Engineer: The target is the uncharacterized protein F47D12.3 from Caenorhabditis elegans.

Target sequence: MVNELSFNCEDAWLNLFVGGEMYPVQVKTLMNPTTCGSYFRDVVKVSDAAIKVRGVQWDTAPNHIKFRVDIDRDGVLFRHVLQYLRNGKLTSLPDDIFTLESLVAEAEFFGLEKYREMLKKKLWKLTGKRQYYACYEDSD

Starting minibinder: SELLRAILELIGAMRAIQRLADRNKNNEKLYETLLKVLREIGNYYFRAYEEHMREFGMPSEETRRAAEEFDRVHDEVLDNVERKLEEARRQ

Predicted structure:
């Protein structure tokens, strides 16, 4: 009886290539149920299948054998996304309005709904812009 | 069974490939990588099925139904990603 490819993949590392920058990250960070979106779950699922069909193991495979994920997004902004995946709601948000607006687009791309709402709330506090639904009851 | 579980896991992976391809517009390199994995998944599946036939004979009804689903999904996802690659190459 041989074990299935029962990857102890949560401690394994994966290289994400975002905007030409390489981001080594643990699989458990990408799979954290409180922060992860479907995008990163799908990346891990595809990577796991690729490793399985190649007959290697997550914990012993060289990085060049693992599924390389090339993401055509801004690598500098991705540093913020990755910190959110690590820290969740405790992550620090930048104060720069332009950067916050750019990160909203990134959060939407990666399907990170909670992060998107955190970013929009901070934008509202900085800009004074109302939520679309806030004033429907008080029309003058 | 081992074959059934492998088939179901690979179907899930192929659907993840489809979702990744759908979310990433005009990303030629990603589509090329996904196609390579799709082909490797197909070859792994063929070998696993043949090995099962040789060692144990006809798979269960449940496994055969999963294999039919695998064939359908693999064809669909392969066509989808190939189309996206062609579109990306044209700009």
């Amino acid at each position: 009886m041989v074990n299935e490819l029962s990857f102890n993949c949560e401690d394994a590392w994966l290289n994400l290539f975002v905007g030409g920058e390489m981001y080594p990250v643990q699989v458990k960070t990408l799979m954290n149920p409180t922060t992860c979106g479907s995008y990163f779950r799908d990346v891990v699922k595809v990577s796991d299948a690729a490793i399985k069909v190649r007959g290697v193991q997550w914990d012993t495979a060289p990085n060049h054998i693992k599924f390389r994920v090339d993401i055509d997004r801004d690598g500098v902004l991705f540093r913020h996304v990755l910190q959110y995946l690590r820290n969740g709601k405790l992550t620090s948000l930048p104060d720069d309005i332009f950067t916050l607006e750019s990160l909203v687009a990134e959060a939407e791309f990666f399907g990170l709904e909670k992060y998107r709402e955190m970013l929009k709330k901070k934008l509202w506090k900085l800009t004074g812009k109302r939520q679309y639904y806030a004033c429907y009851e008080d029309s003058d | 069974s081992e074959l059934l579980r492998a088939i179901l896991e690979l179907i899930g992976a192929m659907r993840a490939i489809q979702r990744l391809a759908d979310r990433n517009k005009n990303n030629e390199k990603l589509y090329e990588t996904l196609l390579k994995v799709l082909r490797e998944i197909g070859n792994y599946y063929f070998r696993a099925y043949e090995e099962h036939m040789r060692e144990f004979g006809m798979p269960s009804e449940e496994t055969r139904r999963a294999a039919e689903e695998f064939d359908r999904v693999h064809d669909e996802v392969l066509d989808n990603v190939e189309r996206k690659l062609e579109e990306a190459r044209r700009q």

Analyst: Every structure and every effect on binding here is computed by a predictive model rather than measured.

Engineer: The first step makes binder mutations R5→H, A16→N and L20→F in helix 1, and K29→N in helix 2. R5 pairs with target E4, A16 meets target D42 and K45, L20 nestles among target Y39, D42, V43 and V46, and K29 lies by target R68 and D70. Does the variant bind more tightly than the starting design?

Analyst: No, far less tightly in the prediction, so the start remains the running best. No reliable bound arrangement emerges. Larger side chains at 16 and 20 may crowd a close fit, though no mutation is isolated.

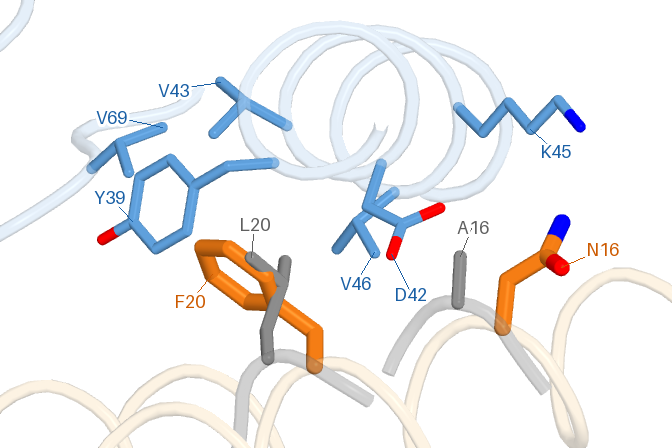
Binder L20→F and A16→N beside target Y39, D42, K45 and V46, with old side chains gray, new ones orange and target residues blue. Here and below, any dashes link polar atoms that lie close in one sampled model; the text counts only contacts that most of the models share.

Engineer: Next come G12→E in helix 1, where glycine grazes target K45, and H74→K in helix 3, without lasting target contact. Is that affinity-enhancing, affinity-reducing or neutral?

Analyst: Strongly affinity-enhancing, as modelled, and it becomes the running best. E12 forms a salt bridge with target K45, while K74 stays off the interface. Charge pairing is a plausible reason, although the mutations arrive together.

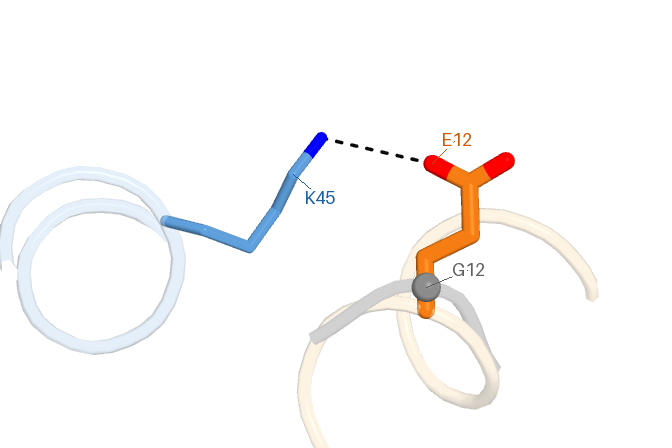
Binder G12→E beside target K45.

Engineer: Now N24→D in the loop, T33→L and K36→E in helix 2, and the noncontacting K74→F. N24 hydrogen-bonds to target Y39, T33 rests against target F67, and K36 faces the similarly charged target R54. Does it bind more or less avidly?

Analyst: More avidly, the model suggests, and all four carry forward. D24 keeps the hydrogen bond, L33 brushes target F67 and R68, and E36 forms a salt bridge with target R54. Replacing repulsion with attraction may contribute, but the gain belongs to the group.

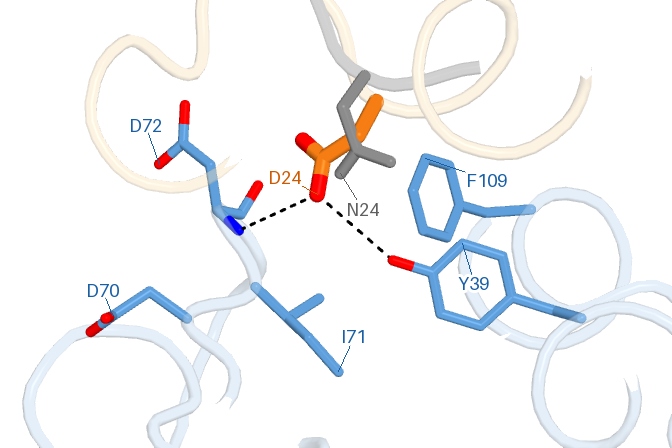
Binder N24→D near target Y39, D70, D72 and F109.

Engineer: In helix 1, take E9→L, E12→W, A16→Q and L20→W. E9 and E12 now only skim target E4 and K45, respectively, while A16 sits against target D42 and K45, and L20 against the patch around target V43. Does this help or hurt?

Analyst: It hurts predicted binding badly and is dropped. The model cannot place the binder with confidence. Positions 16 and 20 have again grown together, which suggests limited room along this helix face.

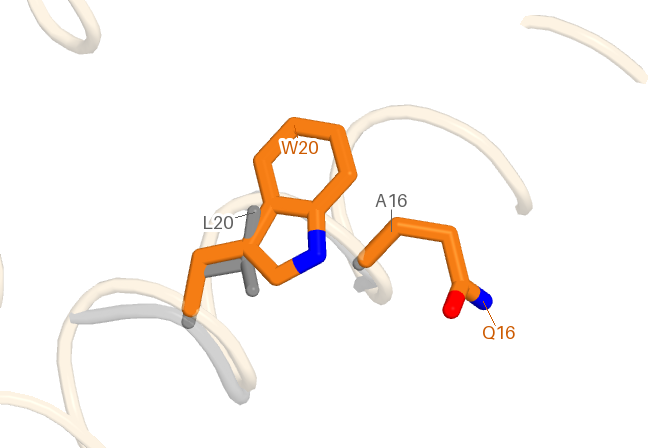
Binder L20→W and A16→Q, with the old binder laid onto the new pose.

Engineer: What do L10→Y in helix 1 and L30→R, I41→L and Y44→W in helix 2 do to affinity? L10 and I41 lightly touch target V53, Y44 rests on it, and L30 grazes target V69 and D70.

Analyst: They sharply reduce predicted affinity, so the running best stands. Y10 meets target A49, and L41 and W44 meet target V53. R30 hydrogen-bonds to target Y39 and the D70 backbone, while binder D24 loses its bond to that tyrosine. The long arginine may be displacing an existing interaction.

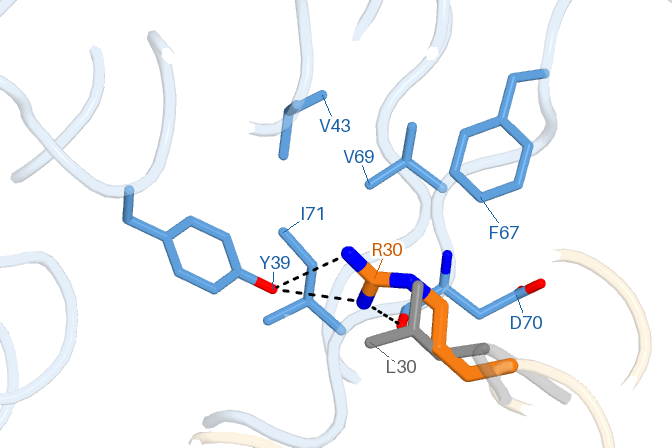
Binder L30→R among target Y39, V43, F67, V69 and D70.

Engineer: Would R23→A in helix 1 with K25→P in the loop be affinity-maturing? R23 lies against target Y39 and F109, bonding to the latter's backbone, and K25 brushes target D72.

Analyst: No, computed affinity stays about flat, and neither is kept. A23 retains only the contact with target Y39, and binder D24 loses its hydrogen bond. New contacts from binder Y44 and E51 to the target's N-terminal segment may compensate.

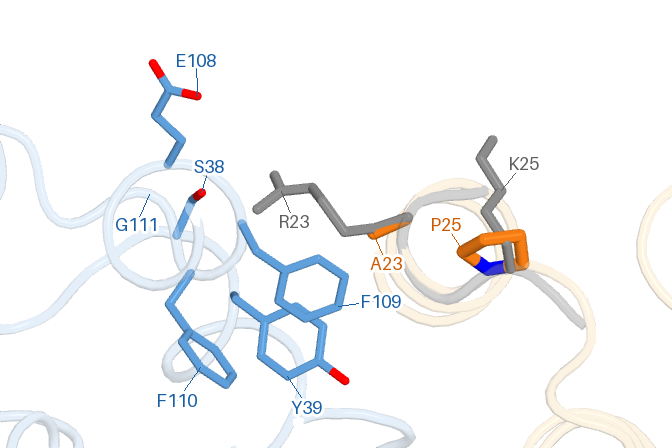
Binder R23→A and K25→P, with target S38, Y39 and F109.

Engineer: Next are D22→N in helix 1, K25→R in the loop, and E36→K and A48→M in helix 2. E36 pairs with target R54, K25 skims target D72, and the others lack stable contacts. Is binding tighter than for the running best?

Analyst: No, it is predicted to be much weaker, and the set is discarded. K36 puts a positive charge beside target R54, and binder N27 loses its bond to the target D70 backbone. Either could contribute, but this step cannot assign the loss to one mutation.

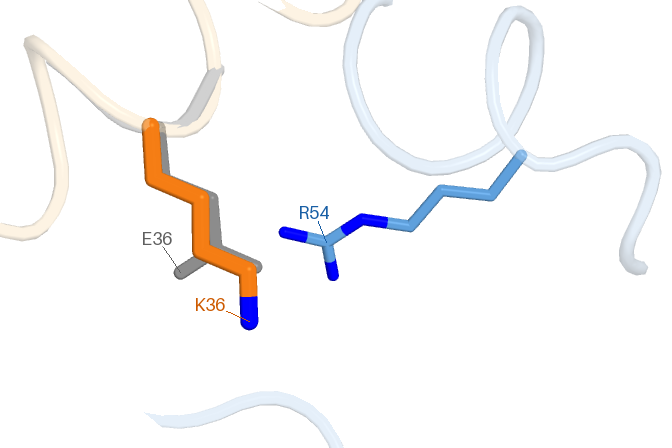
Binder E36→K beside target R54.

Engineer: How would you classify E12→D and D22→N in helix 1, R39→K in helix 2 and D71→Q in helix 3? Only E12 reaches the target, just touching its K45.

Analyst: Neutral for predicted affinity, so the running best is unchanged. D12 now rests on target V2, and the other three stay off the interface. Keeping the negative charge at 12 may make the shorter side chain easy to accommodate.

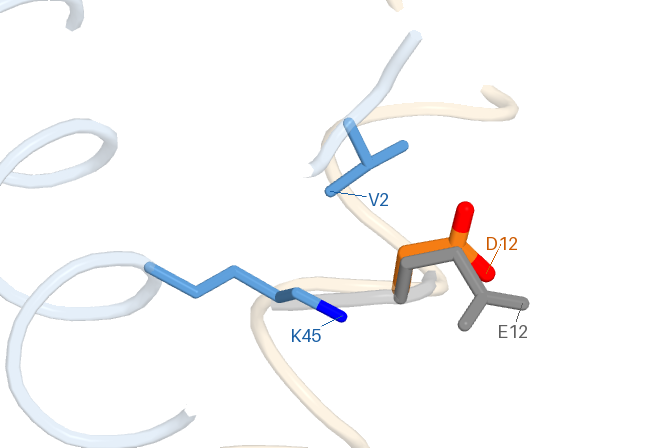
Binder E12→D with target V2 and K45.

Engineer: Now E12→D and D71→Q come with binder F46→Y and M53→V in helix 2. Again, the only existing contact is E12 grazing target K45. More avid or less?

Analyst: More avid, by the prediction, and this becomes the running best. D12 still grazes target K45. Elsewhere, binder L33 gains target V69, and binder K29 no longer sits close to the positive target R68. Binder Y46 and V53 have no steady partners on the target, so any contribution is presumably indirect, perhaps through helix packing.

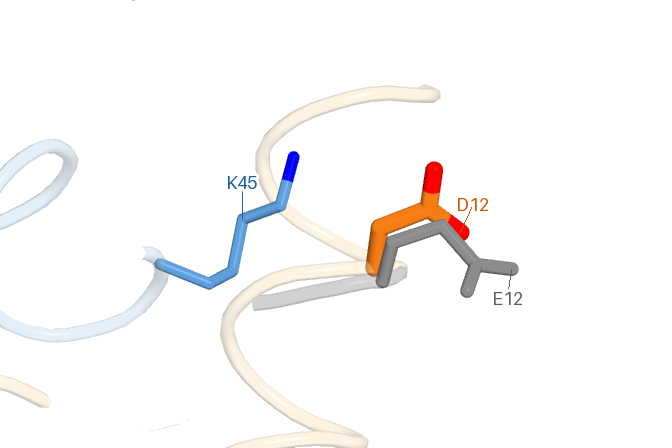
Binder E12→D beside target K45.

Engineer: Do R39→K and N43→D in helix 2, with R64→L and D79→E in helix 3, help or hurt? None of these binder positions consistently touches the target.

Analyst: Neither, in the model, and they are left behind. The replacements also stay off the interface, which probably explains the lack of effect.

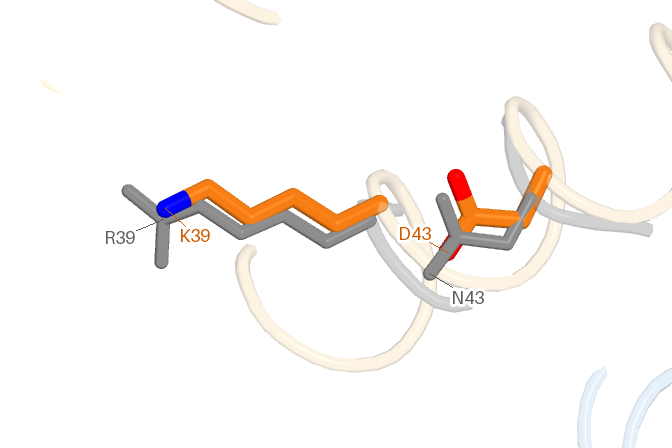
Binder R39→K and N43→D.

Engineer: Consider D24→Y and N27→Y in the loop, with L33→Y and Y44→W in helix 2. D24 bonds to target Y39, N27 to the target D70 backbone, L33 covers target F67 and V69, and Y44 meets target V53. What happens to affinity?

Analyst: Predicted affinity falls, so the running best stays. Both loop hydrogen bonds survive, Y33 bonds to the backbone of target I65 and K66, and W44 reaches the target's N-terminus. However, binder E40 loses its salt bridge and packing with target R54. The bulky rings may gain their contacts by shifting helix 2 away from that partner.

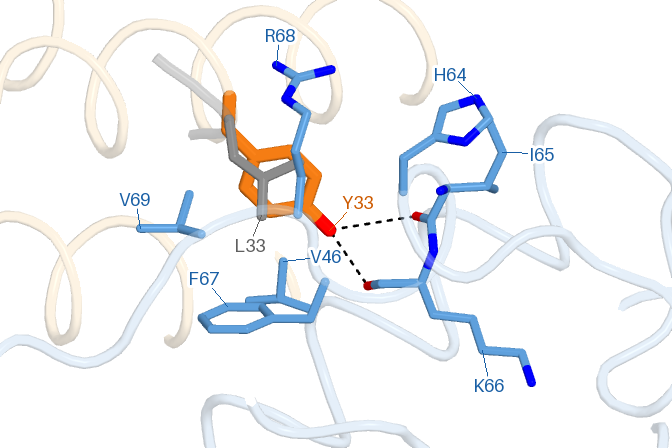
Binder L33→Y beside target I65, K66, F67, R68 and V69.

Engineer: Would R23→A, D24→N, L33→T and Y44→F mature affinity? Around the loop, R23 touches target Y39 and F109, and D24 bonds to that tyrosine. On helix 2, L33 meets target F67 and V69, and Y44 target V53.

Analyst: No, they erode computed affinity and are dropped. A23 loses target F109 and T33 loses target V69, though N24 keeps its hydrogen bond and F44 adds target M1 and L5. Since R23→A was tolerated in an earlier pair, reduced hydrophobic coverage at 33 is a reasonable but unproven suspect.

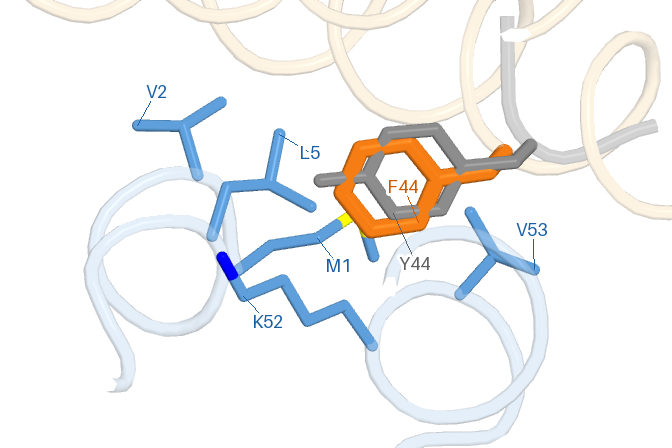
Binder Y44→F with target M1, L5 and V53.

Engineer: Next, D24→M and N27→H in the loop, and V37→L and E40→Q in helix 2. Their main target partners are Y39, D70, A50 and R54, respectively. Does this variant bind more tightly?

Analyst: No, far less tightly, as modelled, and it is not kept. H27 and L37 retain those partners, but M24 cannot keep the hydrogen bond to target Y39, and Q40 trades the salt bridge with target R54 for a hydrogen bond. Weakening two polar attachments together may explain the drop.

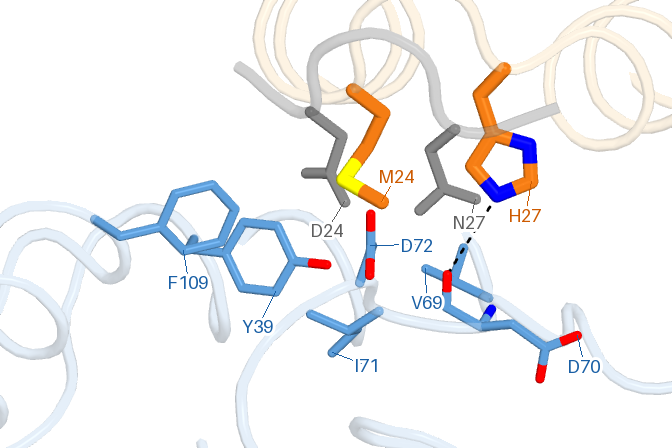
Binder D24→M and N27→H near target Y39, D70, D72 and F109.

Engineer: Classify Q18→N in helix 1 with binder E36→K, N43→D and V53→M in helix 2. Only E36 has a steady partner, through its salt bridge to target R54.

Analyst: Neutral in the prediction, leaving the running best in place. K36 again faces a like charge, while binder D12 gains a salt bridge with target K45, possibly offsetting it. Lysine at 36 can therefore be tolerated, which argues against blaming it alone for the earlier large loss.

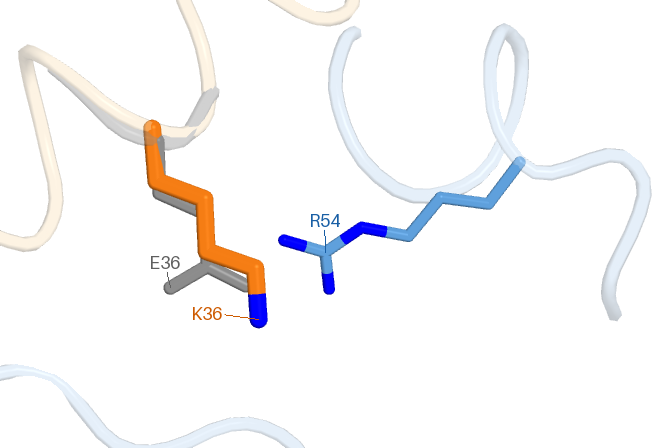
Binder E36→K next to target R54.

Engineer: After D24→E in the loop and R39→K in helix 2, is binding more or less avid? D24 leans on and hydrogen-bonds to target Y39, while binder R39 has no lasting contact.

Analyst: Apparently neither; predicted binding looks unchanged, and the pair is not adopted. E24 keeps the bond and reaches target F109 and the D72 backbone, but also approaches that aspartate's negative charge. The added contacts and the repulsion may cancel.

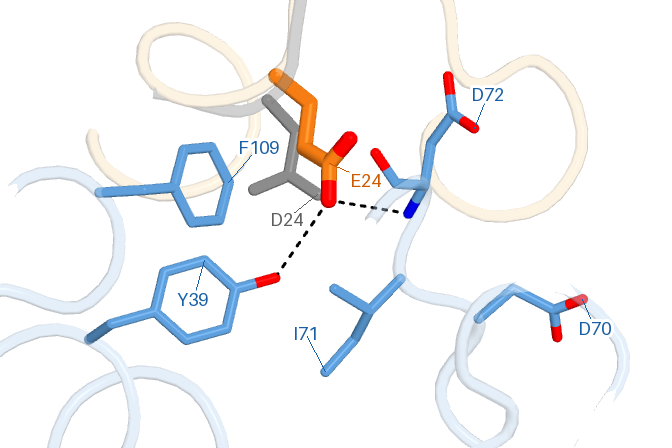
Binder D24→E with target Y39, D72 and F109.

Engineer: Take R5→D, A13→Q and A16→F in helix 1, plus V37→M in helix 2. R5 skims target N3 and E4, A13 skims target K45, V46 and A49, A16 abuts target D42 and K45, and V37 meets target A50. Help or hurt?

Analyst: They hurt severely in the prediction and are discarded. No dependable complex emerges, so new contacts cannot be read. Large replacements for the alanines plausibly hold helix 1 away from the target, consistent with both other sets that enlarge A16.

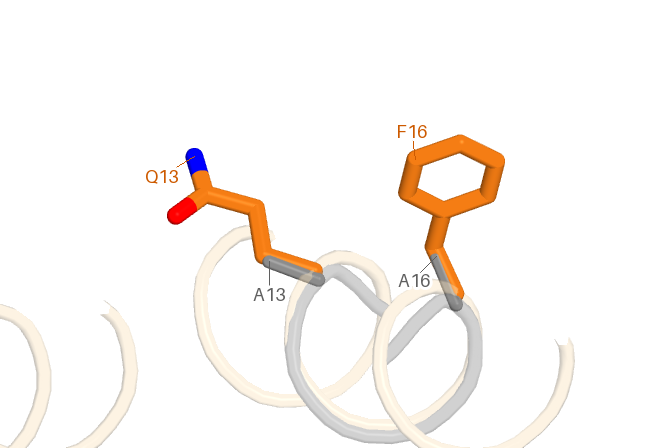
Binder A16→F and A13→Q, with the old binder superimposed on the new pose.

Engineer: What do D24→N in the loop, L33→T and Y46→F in helix 2, and F74→K in helix 3 do to affinity? D24 engages target Y39, L33 covers target F67 and V69, and the other two are off the interface.

Analyst: They reduce expected affinity, so the running best holds. N24 keeps its hydrogen bond but loses its packing against target Y39, and T33 loses target V69. Both steps containing these two reversions fare worse, suggesting that at least one of D24 and L33 matters.

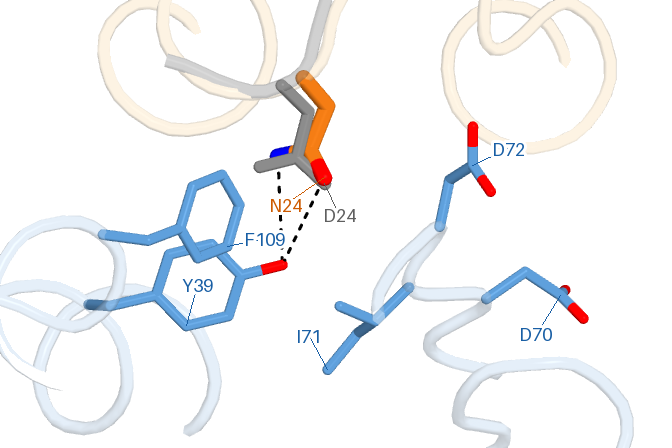
Binder D24→N beside target Y39, D72 and F109.

Engineer: Would D12→E in helix 1 with K84→A in helix 3 count as affinity-maturing? D12 brushes target K45, and K84 makes no stable contact.

Analyst: No, modelled affinity stays roughly flat, and neither carries forward. E12 settles against target V2, while A84 remains off the interface. The two acidic residues seem largely interchangeable at 12.

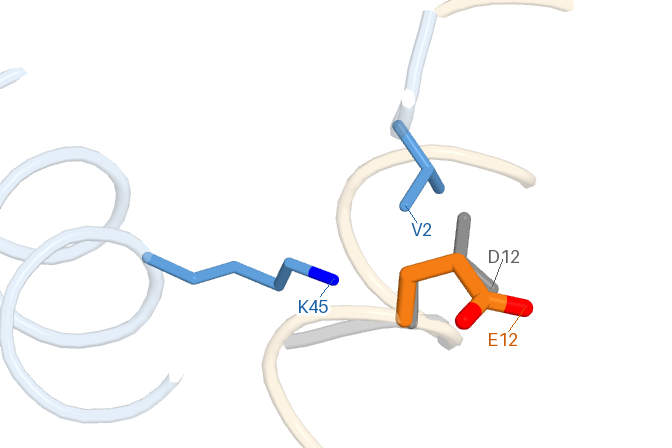
Binder D12→E with target V2 and K45.

Engineer: Which design is best overall?

Analyst: The one from the ninth step, predicted to bind far better than the start, with a confidently modelled interface. It carries G12→D, N24→D, T33→L, K36→E, F46→Y, M53→V, D71→Q and H74→F.

Final sequence: SELLRAILELIDAMRAIQRLADRDKNNEKLYELLLEVLREIGNYYYRAYEEHVREFGMPSEETRRAAEEFQRVFDEVLDNVERKLEEARRQ

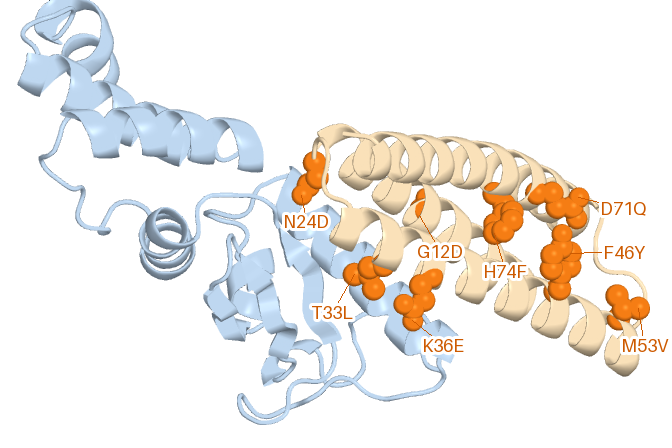
The whole final complex, with the target pale blue, the binder pale orange and side chains that differ from the start as orange spheres.

Engineer: What does this target want from a binder?

Analyst: On helix 1, the predictions favor small residues at 13 and 16, aliphatic I17 and L20 against target V46 and its neighbors, and R19 paired with target D42. Either acid suits position 12, near target K45. In the loop, they favor an acidic hydrogen-bond partner at 24 for target Y39, with N27 bonding to the target D70 backbone.

On helix 2, they favor leucine at 33 against target F67 and V69, valine at 37 against target A50, and tyrosine at 44 against target V53. Glutamates at 36 and 40 pair with target R54, though 36 appears more forgiving.

They disfavor combinations that enlarge 13, 16 or 20, put arginine at 30, load the loop and helix 2 with larger rings, or remove the salt bridge at 40. Because mutations come in groups, these preferences are inferences. Extra contacts alone are a poor guide, since several variants gain them while losing existing ones and are predicted to bind worse.